Interviewer: A phenylalanine on a loop, near an aspartate and a helix, marks this site on a bacterial Roadblock/LAMTOR2 domain-containing protein.

The target is: MSQLKDVLMDLSKVDGVLAVLVVGRDGFVVEGMTAEESVDLETVGAIVASNITASDSMGREMSRGTLRNMLLEFDDGPVAIGPAGPDAVLVVVGSRQANLGRIRLEMRRNSQLAAALV

The starting nanobody, numbered sequentially along its chain, is: EVQLLESGGGEVQPGGSLRLSCAASGFTISDYLTSWYRQAPGKQREWVSVILRSGSTYYAESVKGRFTISRDNAKNTLYLQMSSLRAEDTAVYYCARIARYSSSGEGRSWGQGTLVTVKP

Predicted starting complex, target first:
Amino acid sequence: MSQLKDVLMDLSKVDGVLAVLVVGRDGFVVEGMTAEESVDLETVGAIVASNITASDSMGREMSRGTLRNMLLEFDDGPVAIGPAGPDAVLVVVGSRQANLGRIRLEMRRNSQLAAALV
Amino acid sequence: EVQLLESGGGEVQPGGSLRLSCAASGFTISDYLTSWYRQAPGKQREWVSVILRSGSTYYAESVKGRFTISRDNAKNTLYLQMSSLRAEDTAVYYCARIARYSSSGEGRSWGQGTLVTVKP
Repeated sequence: MSQLKDVLMDLSKVDGVLAVLVVGRDGFVVEGMTAEESVDLETVGAIVASNITASDSMGREMSRGTLRNMLLEFDDGPVAIGPAGPDAVLVVVGSRQANLGRIRLEMRRNSQLAAALV
Repeated sequence: EVQLLESGGGEVQPGGSLRLSCAASGFTISDYLTSWYRQAPGKQREWVSVILRSGSTYYAESVKGRFTISRDNAKNTLYLQMSSLRAEDTAVYYCARIARYSSSGEGRSWGQGTLVTVKP
């Protein structure tokens, strides 16, 4: 089992987490786990890559600099995206019951380790 | 041997169109994620578009609505239809097969690139 899988397994233990991924900025899923069959990790990776380029464009046009984190709250739960080095991101998909504060804390705790492992 | 050969680049006026092709050999394109990237002078190579094994397509924001990625499985060829071209689209365009991630890019097999120049 890869060390990156261990990082994702720890993140997946947070209550309400449905999927965890490390995704390259070109949409390639480096590693991923899902508890939900309806979540297609390959599709999630590509969607995240597309959205990151939109957010980077926003940051550039508004003179805000480089995207650090993205937090999206949907009717059925959050999607949190944080850094995993210069070329990859951590992605956590949560249910409506997910504790977003806990997710953000655990992502921050694991960011540098994930970055070293990609 | 895995090979990717881009073609179709050239000079075009702003607002013009080009169709890039990427002939693949040594693998079946529908078995992998295949992508287009580009590299403008003095800039890092950037992702442009991907077509998934399922056939679903995704795009960088800068090209969404203007570029269309597609593939012809019978010809084992990847395409990028570019329209509404802008000066910012001037770059060498590369196709790639993505087999695995590597921060050094080792998990990608690259073509040699084709130059697109959008005249001022």

How do they meet?

Designer: Every structure and outcome here is a computed prediction, plausible but unverified by measurement. The binder's CDR3 covers that phenylalanine, Phe28, with Ile98 and Tyr101, while its Tyr37 and Arg108 engage target Asp26. Along the helix, binder Leu33, Leu52 and Arg53 meet target Glu42, and further CDR2 and framework residues cover the stretch from Ala46 to Ala54.

Interviewer: What's the verdict on the binder substitution A99P?

Designer: Unfavourable, with far weaker predicted binding. Ala99 in CDR3 only grazes target Phe28, and the proline candidate has no reliable placement. Proline restricts the backbone, so it may hold this version of the loop in an unsuitable shape.

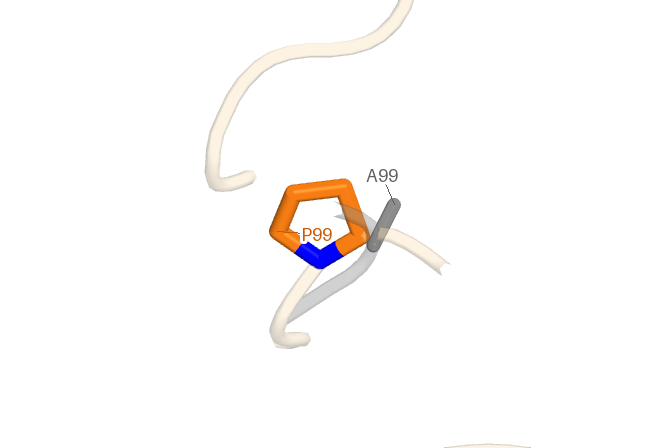
A99P laid onto the earlier pose, with the old side chain gray and the new one orange; target residues, blue in close-ups, are too distant to appear. Dashes in these pictures mark polar contacts in a single prediction; the discussion ignores those that don't recur across predictions.

Interviewer: Imagine a candidate differing from the working design only by R53P, R100V and R108H. How would its affinity compare?

Designer: Far lower predicted affinity. Binder Arg53 and Arg108 form salt bridges with target Glu42 and Asp26 respectively, while Arg100 brushes target Phe28. Removing positive charge beside these acidic residues is plausibly costly, though no single substitution can be blamed.

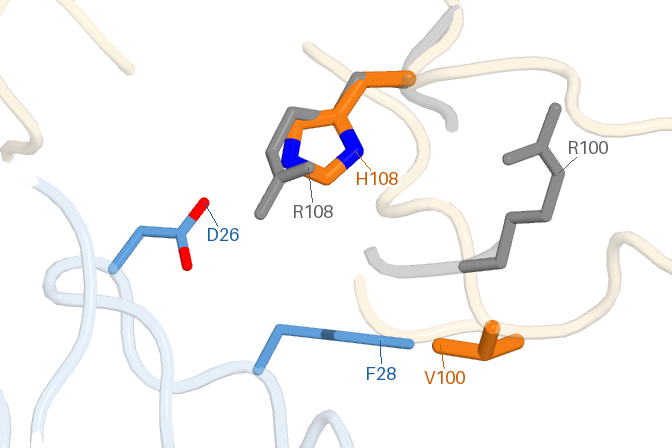
R100V and R108H overlaid on the earlier pose, with target Asp26 and Phe28.

Interviewer: How do L33F, Y59D and Y101T look for binding?

Designer: Poor; modelled binding deteriorates sharply. Leu33 in CDR1 rests against target Glu42, Tyr59 makes a backbone hydrogen bond to target Ser50, and Tyr101 covers target Phe28, Val30 and Val118. Threonine may be too small for that nonpolar patch, but the new contacts are uncertain.

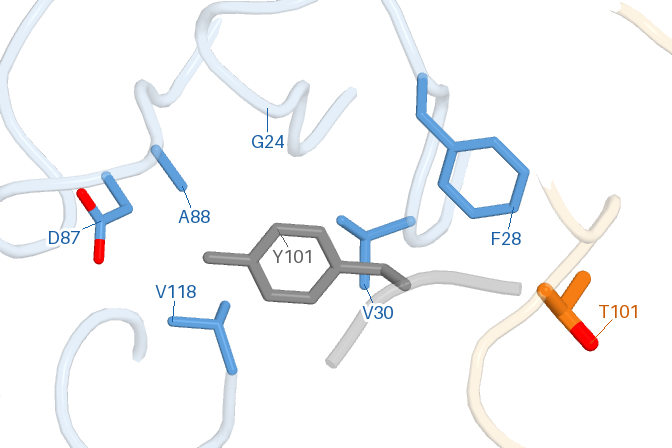
Y101T overlaid on the earlier pose, with target residues including Phe28, Val30 and Val118.

Interviewer: What's the verdict on R100M?

Designer: Unfavourable, with much weaker binding expected. Arg100 hardly reaches target Phe28, so its contacts don't explain the loss. Methionine keeps a long side chain but drops the charge, which may matter near an acidic site.

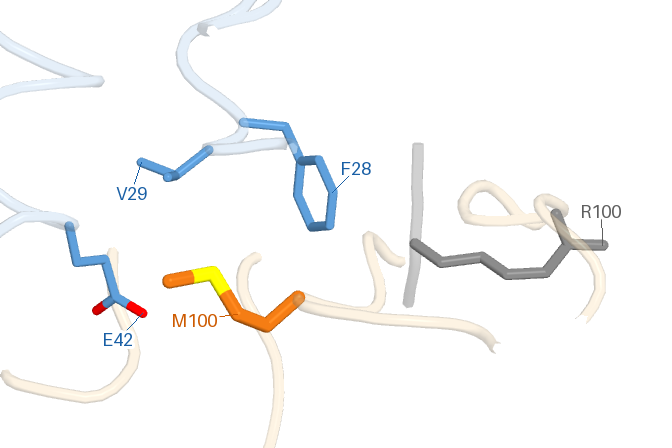
R100M overlaid on the earlier pose, with target Phe28, Val29 and Glu42.

Interviewer: Suppose the only changes are L52D, R53S and Y101L. How does affinity compare?

Designer: It is predicted to be far lower. Leu52 in CDR2 lies against target Glu42 and Ala46. Aspartate would put a negative charge there just as serine removes the neighbouring salt bridge, so repulsion is plausible. The binder also gives up an aromatic ring beside target Phe28.

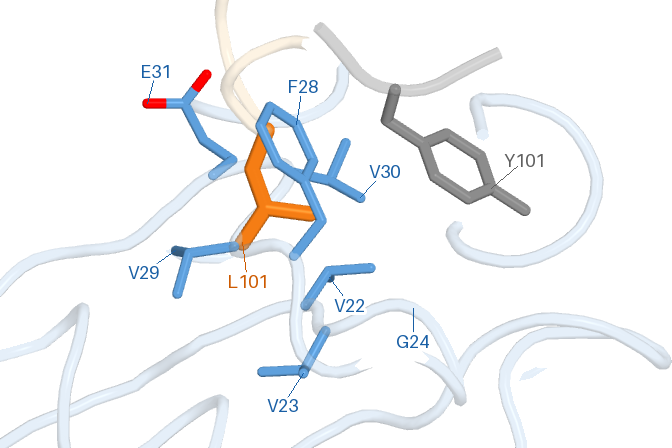
Y101L overlaid on the earlier pose, with target residues including Phe28, Val30 and Glu31.

Interviewer: How does S54R look?

Designer: Poor; computed binding falls steeply. Ser54 in CDR2 only skims target Glu42. Arginine might seem a natural partner for that acid, yet no dependable bound arrangement emerges, and the contacts don't say why.

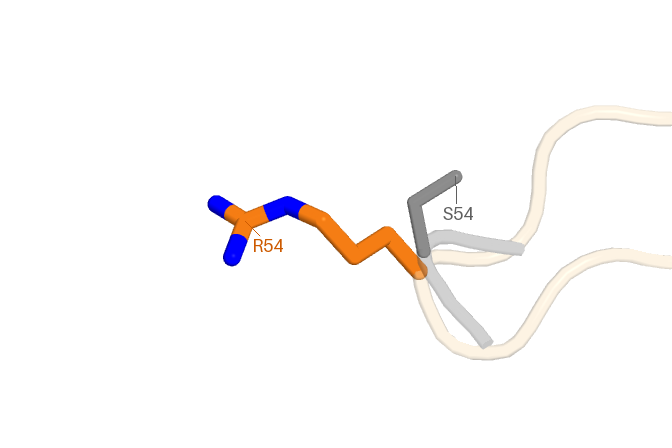
S54R overlaid on the earlier pose, with no target residue near enough to draw.

Interviewer: What's the verdict on L52E, Y58V and Y59A?

Designer: Unfavourable, with far weaker predicted binding. Glutamate would bring like charges together at target Glu42, and valine has less reach than binder Tyr58, which lies over target Ala46 and Ile47. Either could hurt, as could trimming binder Tyr59.

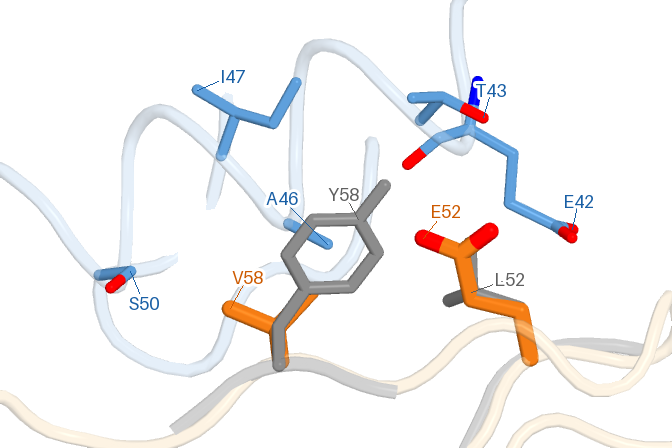
L52E and Y58V overlaid on the earlier pose, with target residues including Glu42, Ala46 and Ile47.

Interviewer: Picture the working design with L33I, Y59F and I98V. Where would its affinity stand?

Designer: Far lower, by prediction, although each substitution is conservative. Isoleucine moves a branch beside target Glu42, valine shortens the side chain against target Phe28, and phenylalanine removes a hydroxyl. The fit may be sensitive to shape, but the contacts offer no clear cause.

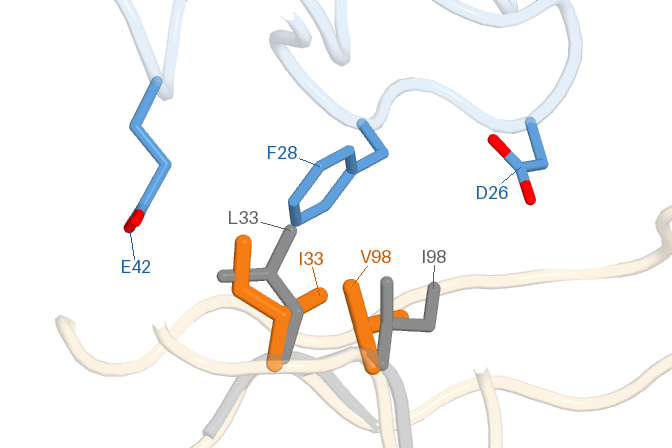
L33I and I98V overlaid on the earlier pose, with target Asp26, Phe28 and Glu42.

Interviewer: How do L33R, Y58M and I98V look?

Designer: Poor; predicted binding deteriorates greatly. Arginine could in principle pair with target Glu42, but no trustworthy pose supports that. Meanwhile the binder loses its ring over target Ala46 and Ile47 and some bulk against Phe28.

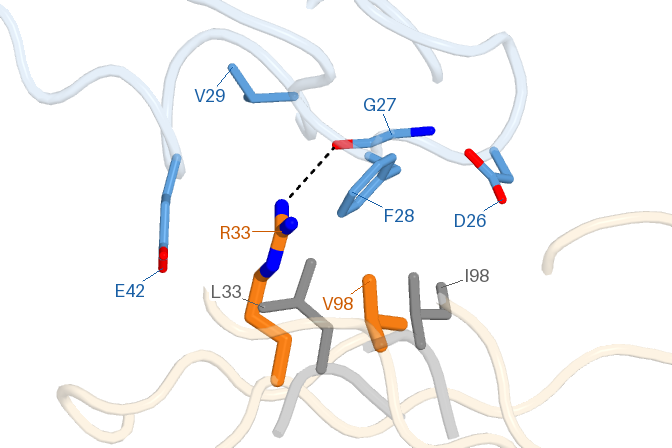
L33R and I98V, with target residues including Asp26, Phe28 and Glu42.

Interviewer: And the verdict on Y58M alone?

Designer: Unfavourable, with much weaker modelled binding. Methionine is hydrophobic too, so that property alone seems insufficient. Target Ala46 and Ile47 probably suit the broad, rigid face of tyrosine better than a flexible chain.

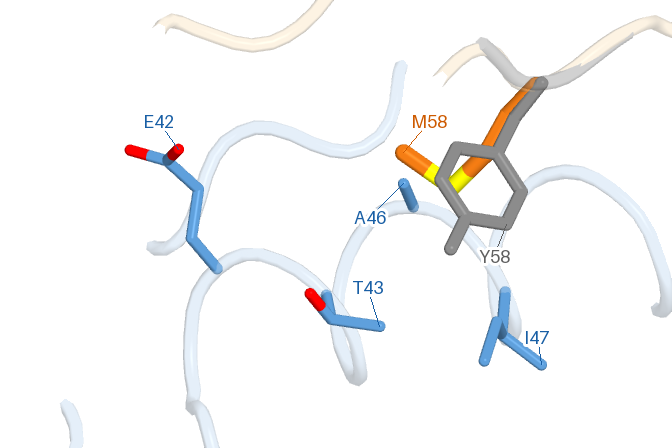
Y58M overlaid on the earlier pose, with target Glu42, Thr43, Ala46 and Ile47.

Interviewer: Imagine only S54N changes. How would affinity compare?

Designer: Comparable, roughly unchanged in the prediction. Asparagine trades serine's glancing contact with target Glu42 for equally faint ones with Asp40 and Thr43, and binder Tyr101 leaves target Val30 and Val118. This edge position seems to accept a small neutral residue more readily than arginine. The starting sequence remains the working design.

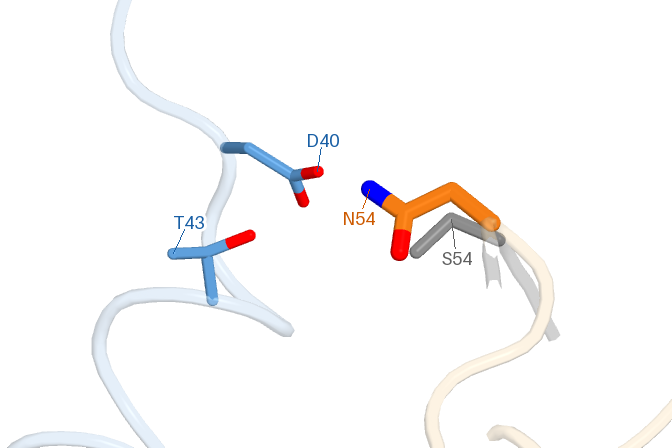
S54N, with target Asp40 and Thr43.

Interviewer: How do L33Q, I98G and R100K look?

Designer: Poor; expected binding drops heavily. Glycine removes the side chain resting on target Phe28 and may loosen CDR3, while lysine keeps the charge of binder Arg100 but alters its shape. With the placement uncertain, glutamine's effect near target Glu42 can't be read.

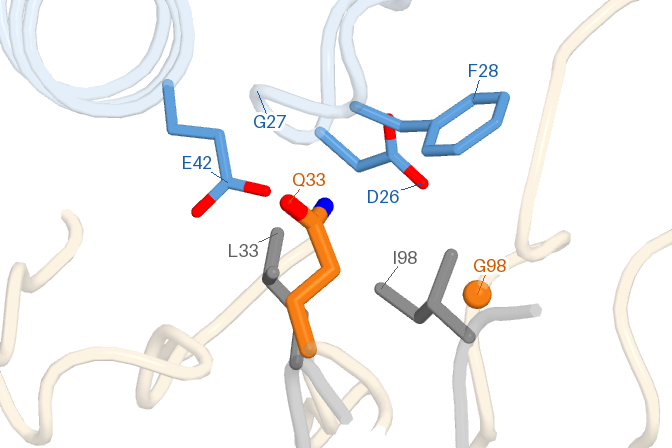
L33Q and I98G, with target Asp26, Gly27, Phe28 and Glu42.

Interviewer: What's the verdict on L33Q, I98P and A99P?

Designer: Favourable: predicted binding improves greatly, and this becomes the working design. Binder position 33 switches from target Glu42 to Phe28, and both prolines also sit against that ring. Binder Tyr101 loses its contacts with target Phe28, Val30 and Val118, while binder Ser102 now lies against Val30 and hydrogen-bonds to its backbone.

Adjacent prolines may stiffen CDR3 in a shape that suits the target loop. A99P is harmful alone and L33Q appears in a much poorer candidate, so their effects may depend on their neighbours, and the credit belongs to the combination.

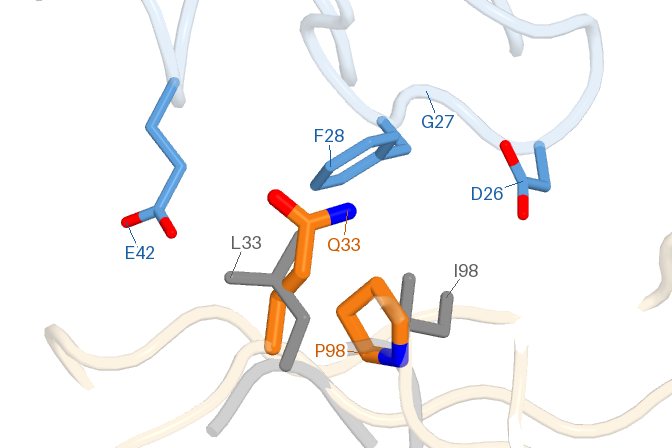
L33Q and I98P, with target Asp26, Gly27, Phe28 and Glu42.

Interviewer: Imagine that new working design with Q33W, R53N and P98Y. How would affinity compare?

Designer: Far lower predicted affinity. Binder Gln33 and Pro98 both adjoin target Phe28, and large aromatic replacements could crowd it. Asparagine also cannot keep the salt bridge to target Glu42.

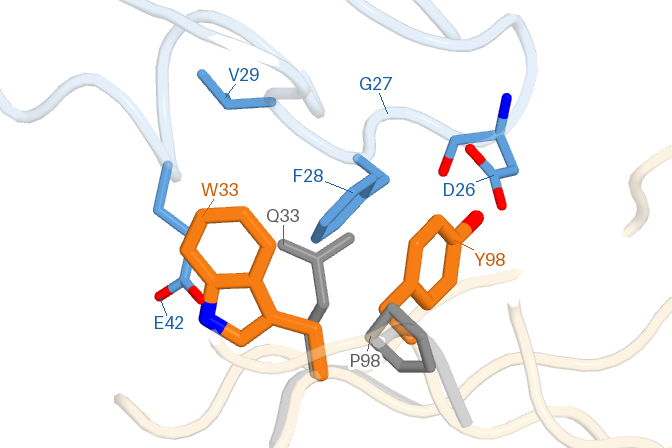
Q33W and P98Y overlaid on the earlier pose, with target residues including Asp26, Phe28 and Glu42.

Interviewer: How does S102F look?

Designer: Poor; computed binding weakens drastically. In the working design, Ser102 nestles against target Val30 and hydrogen-bonds to its backbone and to target Glu31. Phenylalanine has no hydroxyl and is probably too bulky for such a close polar fit.

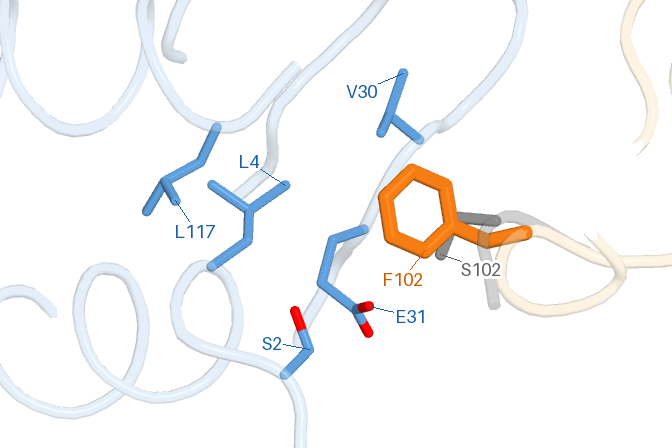
S102F, with target residues including Val30, Glu31 and Leu117.

Interviewer: What's the verdict on L52K, R53N and Y59H?

Designer: Unfavourable, with far weaker binding predicted. Binder Leu52 now spans target Glu42, Thr43 and Ala46. Lysine offers a positive charge as Arg53's disappears, but apparently that doesn't rescue this candidate. Histidine's effect on the backbone bond to target Ser50 is unresolved.

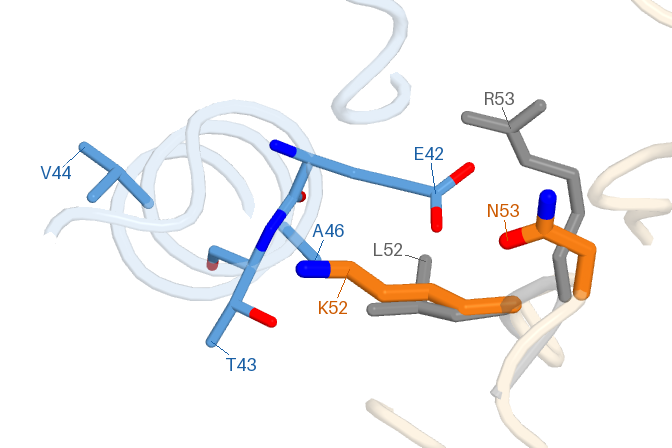
L52K and R53N overlaid on the earlier pose, with target Glu42, Thr43, Val44 and Ala46.

Interviewer: Suppose the sole difference is P98L. How does affinity compare?

Designer: Higher predicted affinity, so leucine is carried forward. Like proline, it rests on target Phe28, while binder Gln33 shifts from that ring to target Glu42. The larger aliphatic side chain may cover the ring better. It also suggests that this loop doesn't need both prolines.

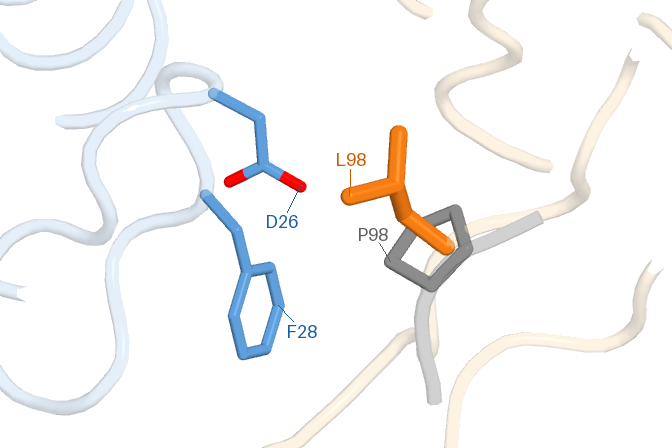
P98L, with target Asp26 and Phe28.

Interviewer: How do Y58Q, Y59Q and L98W look?

Designer: Poor; modelled binding deteriorates severely. A polar chain replaces the ring over target Ala46 and Ile47, the residue bonding to target Ser50 changes, and tryptophan may overfill the space beside target Phe28. Their shares of the loss can't be separated.

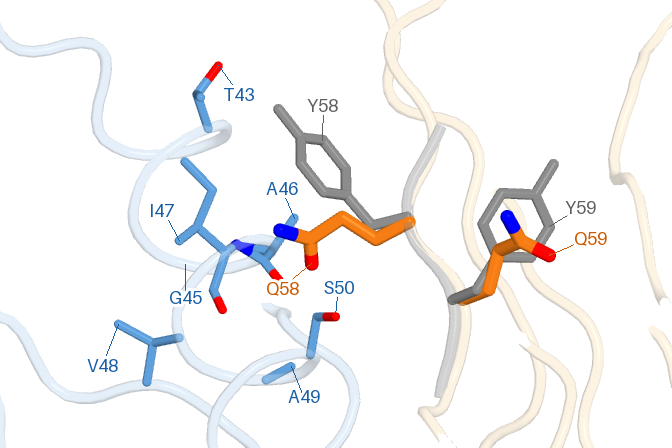
Y58Q and Y59Q overlaid on the earlier pose, with target residues including Ala46, Ile47 and Ser50.

Interviewer: Which candidate ranks highest overall?

Designer: The one carrying L33Q, I98L and A99P relative to the start. It has far better predicted binding and a confidently modelled interface.

Its sequence is: EVQLLESGGGEVQPGGSLRLSCAASGFTISDYQTSWYRQAPGKQREWVSVILRSGSTYYAESVKGRFTISRDNAKNTLYLQMSSLRAEDTAVYYCARLPRYSSSGEGRSWGQGTLVTVKP

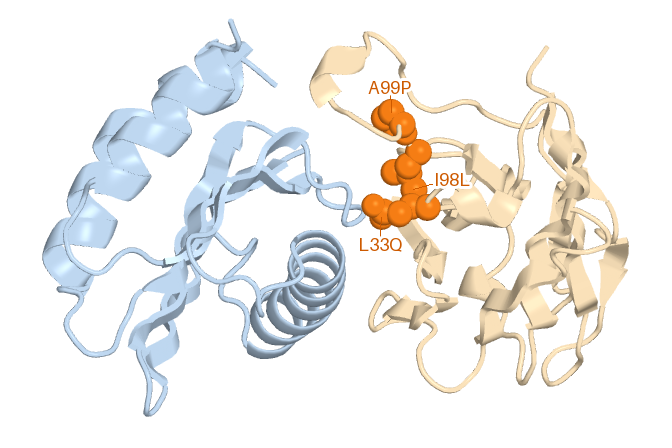
The whole final complex, with the target pale blue, the binder pale orange and the side chains of L33Q, I98L and A99P as orange spheres.

Interviewer: So what does this target want from a binder?

Designer: Around target Phe28, the predictions favour moderately sized nonpolar side chains, Leu98 and Pro99, in combination with Gln33 beside target Glu42. They also favour small, polar Ser102 against the backbone of target Val30.

On the helix, they favour the binder's aliphatic Leu52 and aromatic Tyr58. Binder Arg53 and Arg108 answer the target's Glu42 and Asp26, and binder Arg100 is worth keeping despite its slight contact. The binder's Tyr37, Trp47, Tyr59, Ala60, Glu61 and Lys64 complete the modelled interface, though none is varied alone.

The predictions argue against bulk at binder position 102, arginine at 54, and methionine at 58 or 100. Less certainly, because they come only in combinations, they disfavour acids at 52, large aromatics at 33 or 98, and loss of the salt bridges. They favour proline at 99 only with suitable neighbours, so the residues around target Phe28 are best judged together.